# Substitutions in an antibody Fv modelled against an AsnC family protein

The target was an AsnC family protein from unclassified Candidatus Bathyarchaeota, possibly a single domain of it: MSERPVKAYILAIVRRGTEHDVAQRIRKFEDVTEVLITYGMWDIAARIETESLGKLDKIITDIRRITEIEQTNTLIGA

The starting Fv, numbered sequentially along each chain, was: VH: DVQLQESGPSLVKPSQTLSLTCSVTGDSSSYSLISWIRKFPGNRLEYMGYVHDSGVTFYNPSLKSRISITRDTSKNQYYLDLNSVTTEDTATYYCANRTLKYWGQGTLVTVSA VL: DIVLTQSPATLSVTPGNSVSLSCRASQSINDNLHWYQQKSHESPRLLIKAASQLESGIPSRFSGSGSGTDFTLSINSVETEDFGMYFCQQNVAQLLTFGGGTKLEIK

Predicted starting complex, target first:
């Protein structure tokens, strides 16, 4: 039985006024399957589906390098 | 930088409504959401909720329907209303920005007959 | 609710010695754990964000480590201005929660 892909969400707070630009930049990452601009505590929610926790860590690290991102929260699927 | 300051009465009688104002000044690029937090005697911190610039709110379920957090965008002011207070609502009340980096100085509210 | 349990409740230390403060989460919160200092009559001051990221303007004797459920705040060579309350805080859930605090006091 094959292993299921690793699924996660990354939530981000971004500098005010950069929400659409950051969302578009996140959409360009490999294995990012959906990006929403949201209201409330978080500005952006992005869904990631990838083949391993190692690849997930790399994707999250690269997303966090976006300078307009002020804070992130990652929710990893069970 | 952002400066936040709480204001309102320091003494409220049981069953009344506690109403506080958070006045925000400074660089608006560092906030789009204001939170309210309180610290009870004995140093326990409780997150009360927030209001976002869009009008979206979140309230701590433990406060049920007693809490309302609102804003006046023309005055850059944010309001906390807590209904039907008891002595257990005695606390220092703070407002803070979204990341809880910038906090007001806090205002002690005592609920006493 | 995500419960954060801090230990010890009180920690007595002689200035110049180093200490570690513990925060344990009731479920995995990855690295979404933040540390605050609060001195008497002051507002909480952010020290460490995302488990290990030192906030700008905070002395380098403060450091944070951990992920998942077990987190540590370390203070290397405690100074007299470091005495006070320390709180951990998580923002994984929309209901933000704080630990019960550790009081750091002079021995």
């Amino acid at each position: 039985m094959s292993e299921r892909p690793v699924k996660a969400y990354i939530l981000a707070i971004v500098r005010r006024g950069t929400e659409h630009d950051v969302a578009q930049r996140i959409r360009k990452f490999e294995d990012v399957t959906e990006v929403l601009i949201t209201y409330g505590m978080w500005d952006i929610a992005a869904r990631i589906e990838t083949e391993s926790l190692g690849k997930l860590d790399k994707i999250i690290t690269d997303i966090r390098r976006i300078t307009e991102i002020e804070q992130t929260n990652t929710l990893i699927g069970a | 930088d952002v400066q936040l300051q709480e204001s309102g009465p320091s003494l409220v009688k049981p069953s009344q409504t506690l109403s506080l104002t958070c006045s925000v000044t400074g660089d608006s690029s560092s906030y789009s959401l204001i939170s309210w937090i309180r610290k009870f005697p004995g140093n326990r911190l409780e997150y009360m909720g927030y209001v976002h610039d869009s009008g979206v709110t979140f309230y701590n379920p433990s406060l049920k329907s007693r809490i309302s957090i609102t804003r006046d965008t023309s005055k850059n002011q944010y309001y906390l209303d807590l209904n039907s207070v008891t002595t257990e609502d005695t606390a220092t009340y703070y407002c803070a920005n979204r990341t809880l980096k910038y906090w007001g100085q806090g205002t002690l509210v005592t609920v006493s007959a | 609710d995500i419960v954060l349990t801090q230990s010890p409740a009180t920690l007595s230390v002689t200035p110049g010695n180093s200490v570690s403060l513990s925060c344990r989460a009731s479920q995995s919160i990855n690295d979404n754990l933040h540390w605050y200092q609060q001195k008497s009559h002051e507002s909480p001051r952010l020290l460490i964000k995302a488990a290990s990221q030192l906030e700008s303007g905070i002395p380098s004797r403060f450091s944070g480590s951990g992920s998942g459920t077990d987190f540590t705040l370390s203070i290397n060579s405690v100074e007299t201005e470091d005495f006070g309350m320390y709180f951990c805080q998580q923002n994984v859930a929309q209901l933000l929660t704080f630990g019960g605090g550790t009081k750091l006091e002079i021995k």

All structures and effects described here were computed from models of the binding interface, not measured.

1. The mutant combining heavy-chain S29K and D53E with light-chain N32S showed essentially unchanged predicted binding. Neither it nor the starting Fv settled into a reliable pose, so no contacts could be compared. The starting sequence remained the working design.

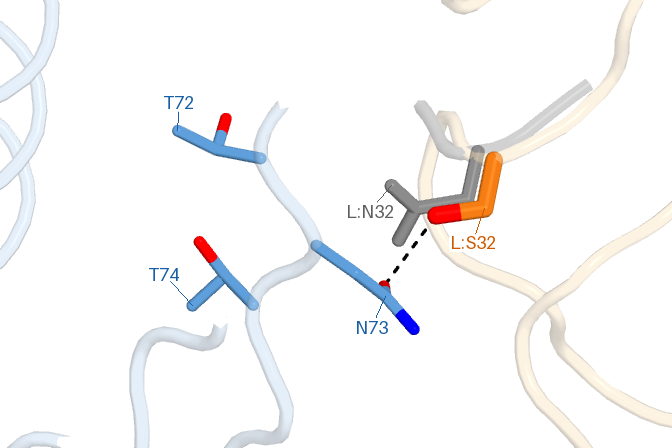
Light-chain N32S is shown near target T72, N73 and T74, with the old side chain gray, the new one orange and target residues blue. The close-ups each come from a single predicted structure, whose polar contacts are dashed; only those that persist from model to model count as bonds in the text.

2. The heavy-chain H52T mutant was predicted to bind less well. A small hydroxyl-bearing side chain replaced an imidazole ring in CDR-H2, but with both poses uncertain, no contact explained the loss. The histidine was retained.

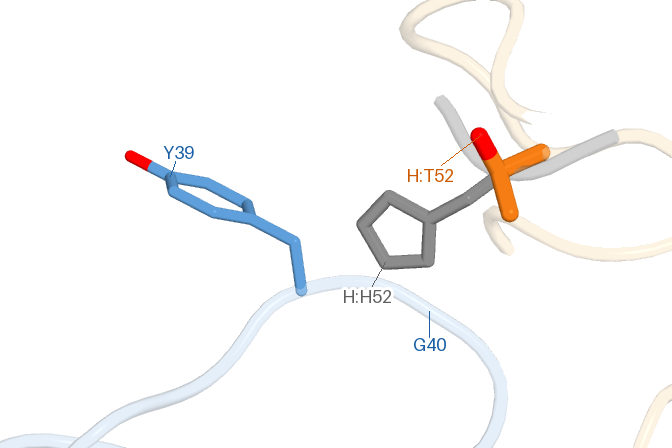
Heavy-chain H52T is shown with target Y39 and G40.

3. The computed outcome of heavy-chain V56I was little or no change. The substitution added one carbon to a branched CDR-H2 side chain, and the placement of the Fv remained unresolved. It was not carried forward.

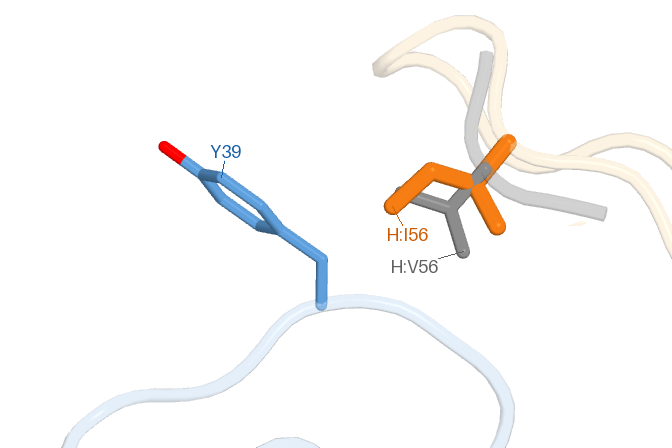
Heavy-chain V56I is shown with target Y39.

4. Heavy-chain S54I with light-chain N91L was flagged as a predicted affinity gain, and a credible pose emerged. Heavy-chain I54, in CDR-H2, packed against target Y39, while light-chain L91, in CDR-L3, lay against target M41 and W42. Two polar side chains had become hydrophobic, which plausibly suited this aromatic and methionine-bearing loop, although their separate contributions were unknown. This mutant became the working design.

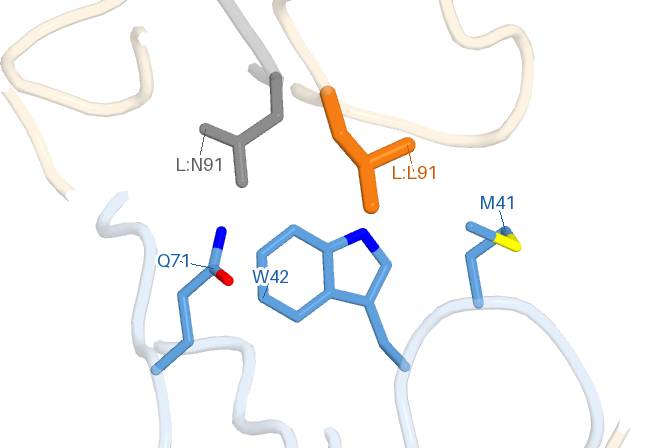
Light-chain N91L is shown with target M41, W42 and Q71.

5. Heavy-chain R98L with light-chain L91F was expected to lower affinity sharply. Heavy-chain R98, in CDR-H3, had formed a salt bridge with target D43, hydrogen-bonded to the G40 backbone and packed on M41. Leucine could supply neither polar interaction, and phenylalanine may have been too bulky for the light-chain site beside target M41 and W42. The mutant had no dependable pose from which to assign blame, and it was discarded.

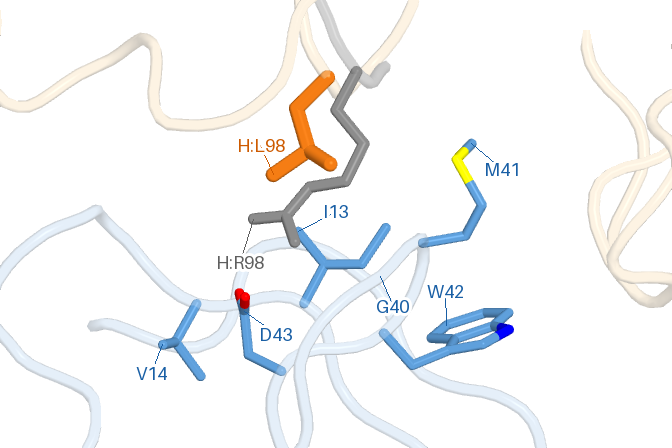
Heavy-chain R98L, overlaid on the earlier pose, is shown with target I13, G40, M41 and D43.

6. With heavy-chain I54Y and R98H in place, recognition of the target was predicted to deteriorate. The pose again became uncertain. Tyrosine may have fitted against target Y39 less well than isoleucine, and the shorter, mostly neutral histidine was unlikely to reproduce the salt bridge to target D43. Either could have been responsible, and neither was kept.

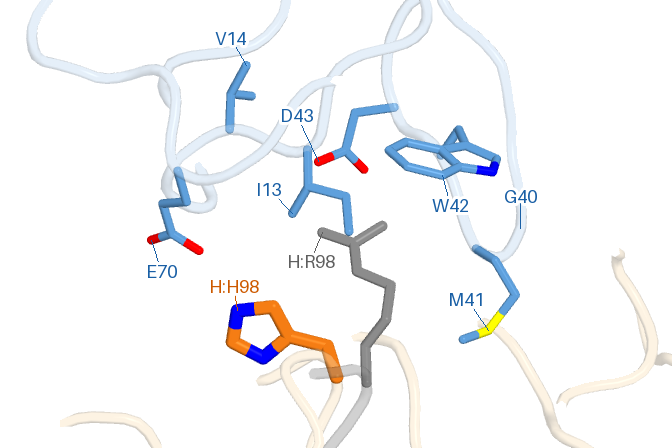
Heavy-chain R98H, overlaid on the earlier pose, is shown with target I13, G40, M41 and D43.

7. The light-chain A93G mutant showed about the same modelled binding. Alanine and glycine both made a backbone hydrogen bond from CDR-L3 to target W42, so the methyl group apparently contributed little. The working design kept alanine.

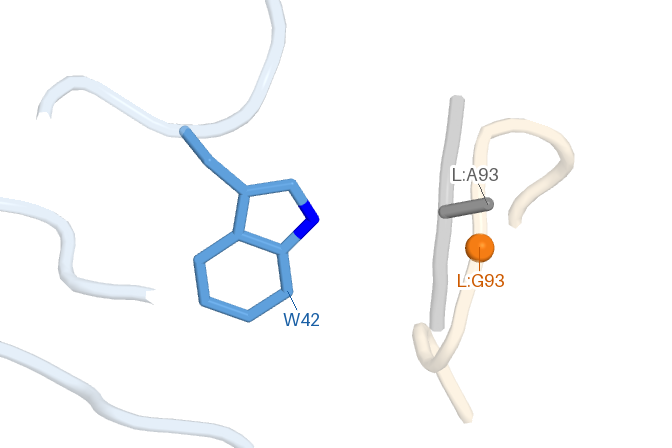
Light-chain A93G is shown with target W42.

8. The mutant carrying heavy-chain S29K and D53Y with light-chain N32Q was predicted to bind better. Light-chain N32, in CDR-L1, had hydrogen-bonded to and packed on target N73. The longer glutamine kept the packing and bonded instead to target Q71 and the T72 backbone. Heavy-chain position 53, in CDR-H2, exchanged a salt bridge with target R16 for aromatic packing on that arginine, which position 29 only grazed before and after. Elsewhere, light-chain D31 lost a salt bridge to target R64, light-chain H34 a hydrogen bond to target Q71, and light-chain L91 its packing on target W42. The new contacts presumably outweighed these losses, and all three substitutions entered the working design.

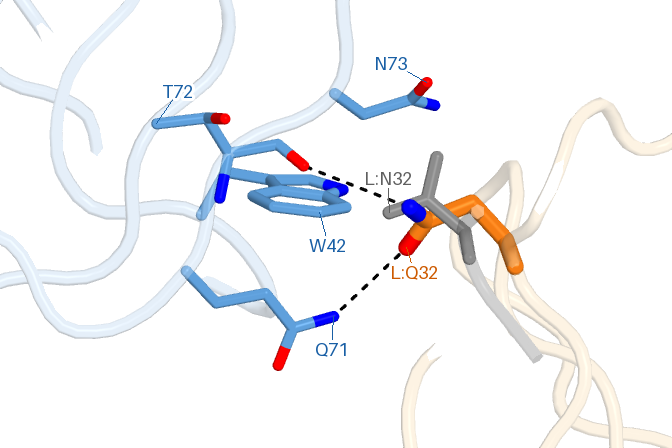
Light-chain N32Q is shown with target W42, Q71, T72 and N73.

9. The predicted outcome of heavy-chain Y31R with Y53D was a loss. Heavy-chain Y31, in CDR-H1, had used its backbone to hydrogen-bond to target R16, on which heavy-chain Y53 packed. The mutant could not be placed reliably. An added arginine may have been repelled by target R16, and restoring aspartate, though compatible with an earlier pose, removed the ring packing. Both tyrosines were retained.

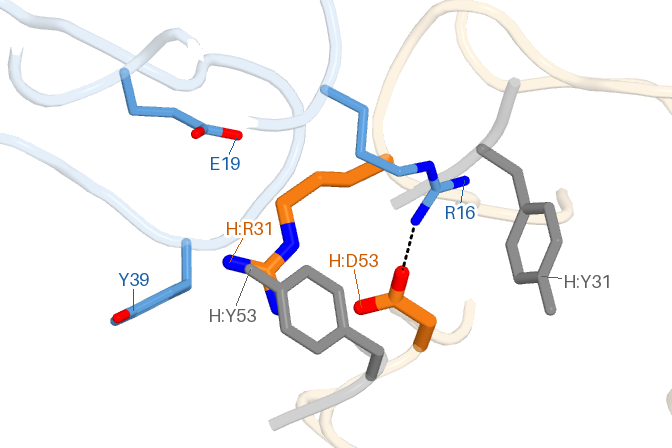
Heavy-chain Y31R and Y53D are shown with target R16, E19 and Y39.

10. Heavy-chain R98N with light-chain A93V registered as a possible affinity gain in the model. Asparagine gave up the arginine's bonds to target D43 and G40 and only brushed I13 and M41. Light-chain V93 made the backbone hydrogen bond to target W42, whereas alanine had by then merely skimmed M41. Heavy-chain T99 gained packing on target I13, and heavy-chain K29 gained packing on target R15 and a backbone-to-backbone hydrogen bond with R16. The salt bridge was therefore dispensable here, perhaps because a smaller residue let neighbouring loops settle closer, and its removal alone might not explain mutants 5 and 6. Both substitutions were carried forward.

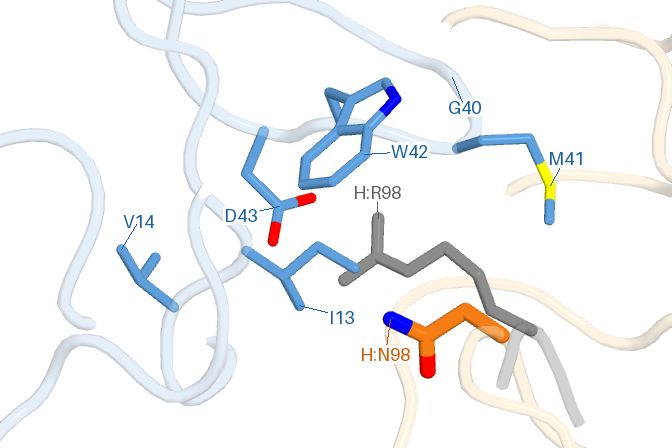
Heavy-chain R98N is shown with target I13, G40, M41 and D43.

11. Heavy-chain F58G with light-chain V92F was expected to raise affinity. Heavy-chain position 58 made no consistent target contact in either form. In CDR-L3, F92 kept the valine's backbone hydrogen bond to target N73, lost the one to W42, and added packing on N73 and L75. Heavy-chain V56 also came to rest on target Y39, and light-chain V93 on target L75. Covering the target's strand with an aromatic ring was a plausible source of the gain, though an indirect effect of glycine could not be excluded. The pair joined the working design.

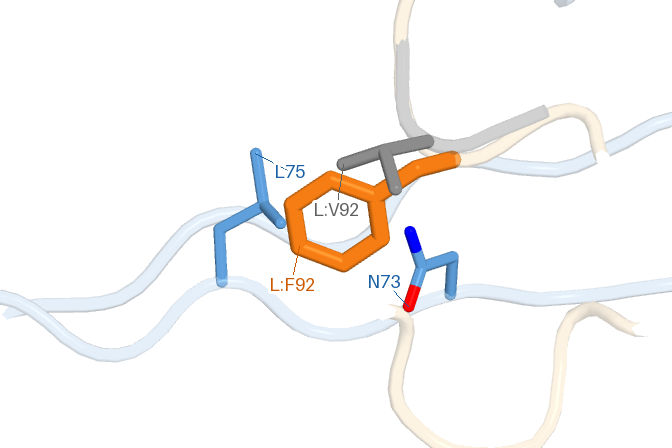
Light-chain V92F is shown with target N73 and L75.

12. With heavy-chain K29R, recognition was predicted to continue largely unaltered. Both side chains packed on target R15, and the backbone hydrogen bond with target R16 persisted. Arginine brought its positive charge close to R15, at no evident net cost. Lysine stayed in the working design.

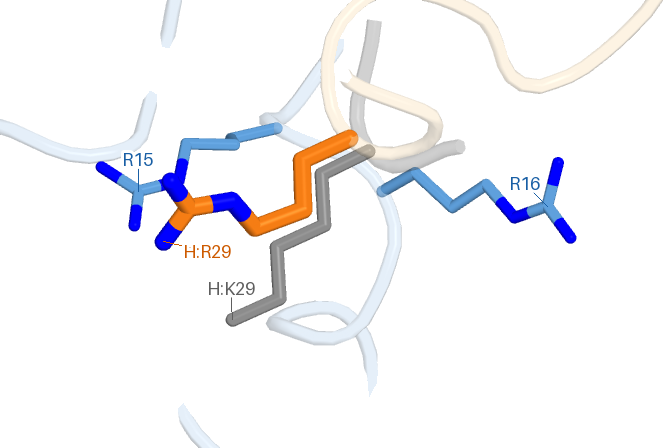
Heavy-chain K29R is shown with target R15 and R16.

13. The heavy-chain Y50R and Y53G mutant showed greatly reduced predicted binding and no trustworthy pose. These CDR-H2 tyrosines had packed on target G40 and M41, and on target R16, respectively. A charged side chain probably suited the first surface poorly, while glycine left nothing to cover the second. The mutant was discarded.

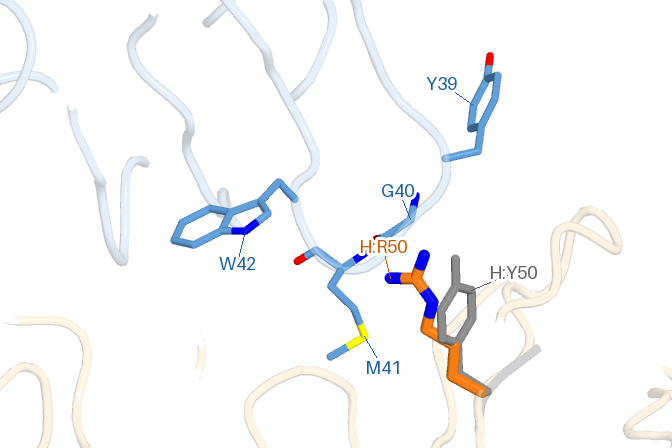
Heavy-chain Y50R, overlaid on the earlier pose, is shown with target Y39, G40, M41 and W42.

14. The mutant with heavy-chain Y50I and I54R was predicted to bind far worse. Its pose was also unresolved. Isoleucine preserved hydrophobicity but lacked the flat ring that had lain on target G40 and M41, and arginine put a charge where isoleucine had packed on target Y39. Both replacements of heavy-chain Y50 thus accompanied large losses, suggesting that the ring mattered, although neither was tested alone. The working design was unchanged.

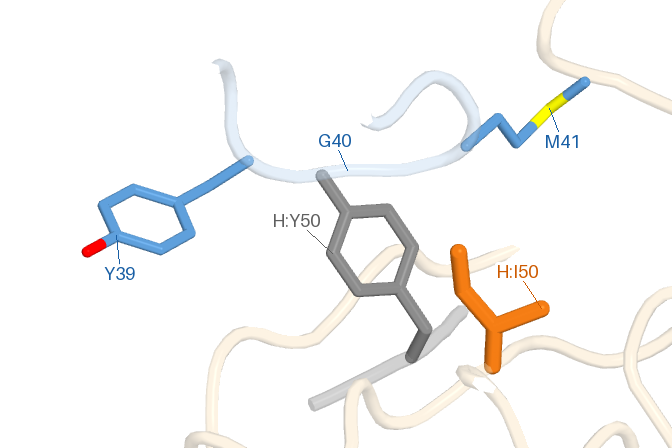
Heavy-chain Y50I is shown with target Y39, G40 and M41.

15. The computed outcome of light-chain Q32N with V93A was weaker engagement. Asparagine bonded to target N73 again but gave up the bonds to target Q71 and the T72 backbone. Alanine kept the backbone hydrogen bond to target W42 but lost the valine's packing on target L11 and L75. Both shorter side chains apparently fell short of useful contacts, and neither reversion was adopted.

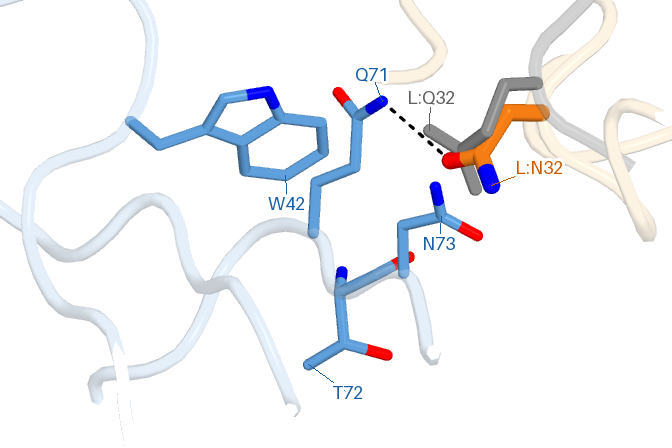
Light-chain Q32N is shown with target W42, Q71, T72 and N73.

16. Light-chain V93F was flagged as a predicted gain in affinity. Like valine, phenylalanine packed on target L11 and L75 and kept the backbone hydrogen bond to W42, but its larger ring probably covered the two leucines more fully. Meanwhile, heavy-chain Y53 gained a hydrogen bond to target E19, and heavy-chain V56 lost its packing on target Y39. As the only substitution, V93F could be credited with the improvement, and it was kept.

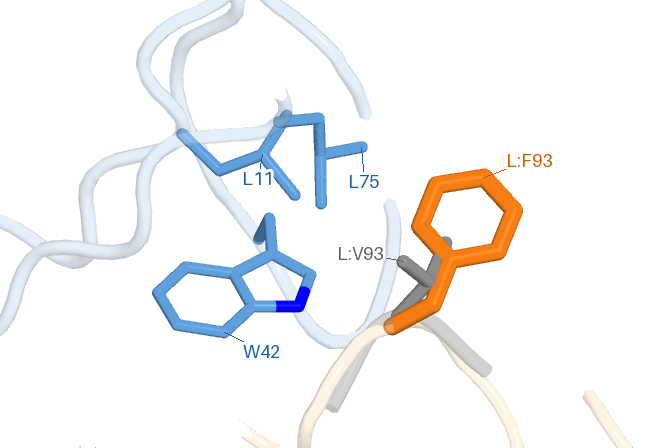
Light-chain V93F is shown with target L11, W42 and L75.

Mutant 16 was the best design overall, with a confidently modelled interface and far better predicted binding than the start. It carried heavy-chain S29K, D53Y, S54I, F58G and R98N, and light-chain N32Q, N91L, V92F and A93F.

Its sequence was: VH: DVQLQESGPSLVKPSQTLSLTCSVTGDSKSYSLISWIRKFPGNRLEYMGYVHYIGVTGYNPSLKSRISITRDTSKNQYYLDLNSVTTEDTATYYCANNTLKYWGQGTLVTVSA VL: DIVLTQSPATLSVTPGNSVSLSCRASQSINDQLHWYQQKSHESPRLLIKAASQLESGIPSRFSGSGSGTDFTLSINSVETEDFGMYFCQQLFFQLLTFGGGTKLEIK

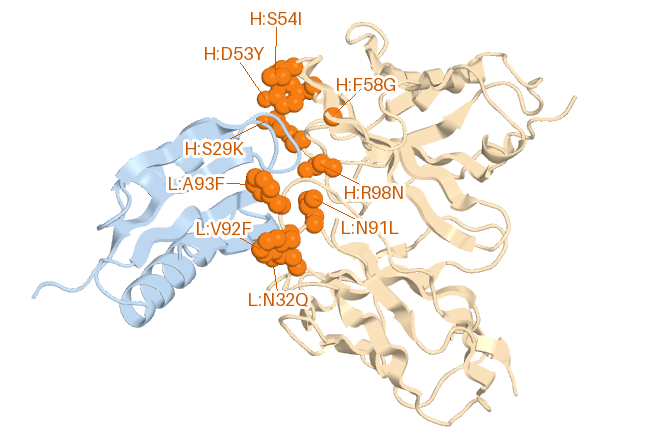
The final complex is shown with the target pale blue, the binder pale orange and the side chains that differ from the start as orange spheres.

The predictions favored hydrophobic cover for the target's Y39–W42 loop, supplied chiefly by tyrosine at heavy-chain 50 and aliphatic side chains at heavy-chain 54 and light-chain 91. On the strands, they favored phenylalanine at light-chain 92 and 93 over target N73, L75 and L11, and a glutamine at light-chain 32 long enough to bond to target Q71 and T72. Target R15, R16 and E19 were served by lysine or arginine at heavy-chain 29, the backbone of heavy-chain Y31, and tyrosine at heavy-chain 53. A salt bridge to target D43 was not required.

The predictions disfavored arginine at heavy-chain 31, 50 or 54, loss of the rings at heavy-chain 50 and 53, and shorter side chains at light-chain 32 and 93. Aromatic bulk was not welcome everywhere, since mutants with heavy-chain Y54 or light-chain F91 fared worse. Most of these preferences came from combined substitutions and were less certain for any one position.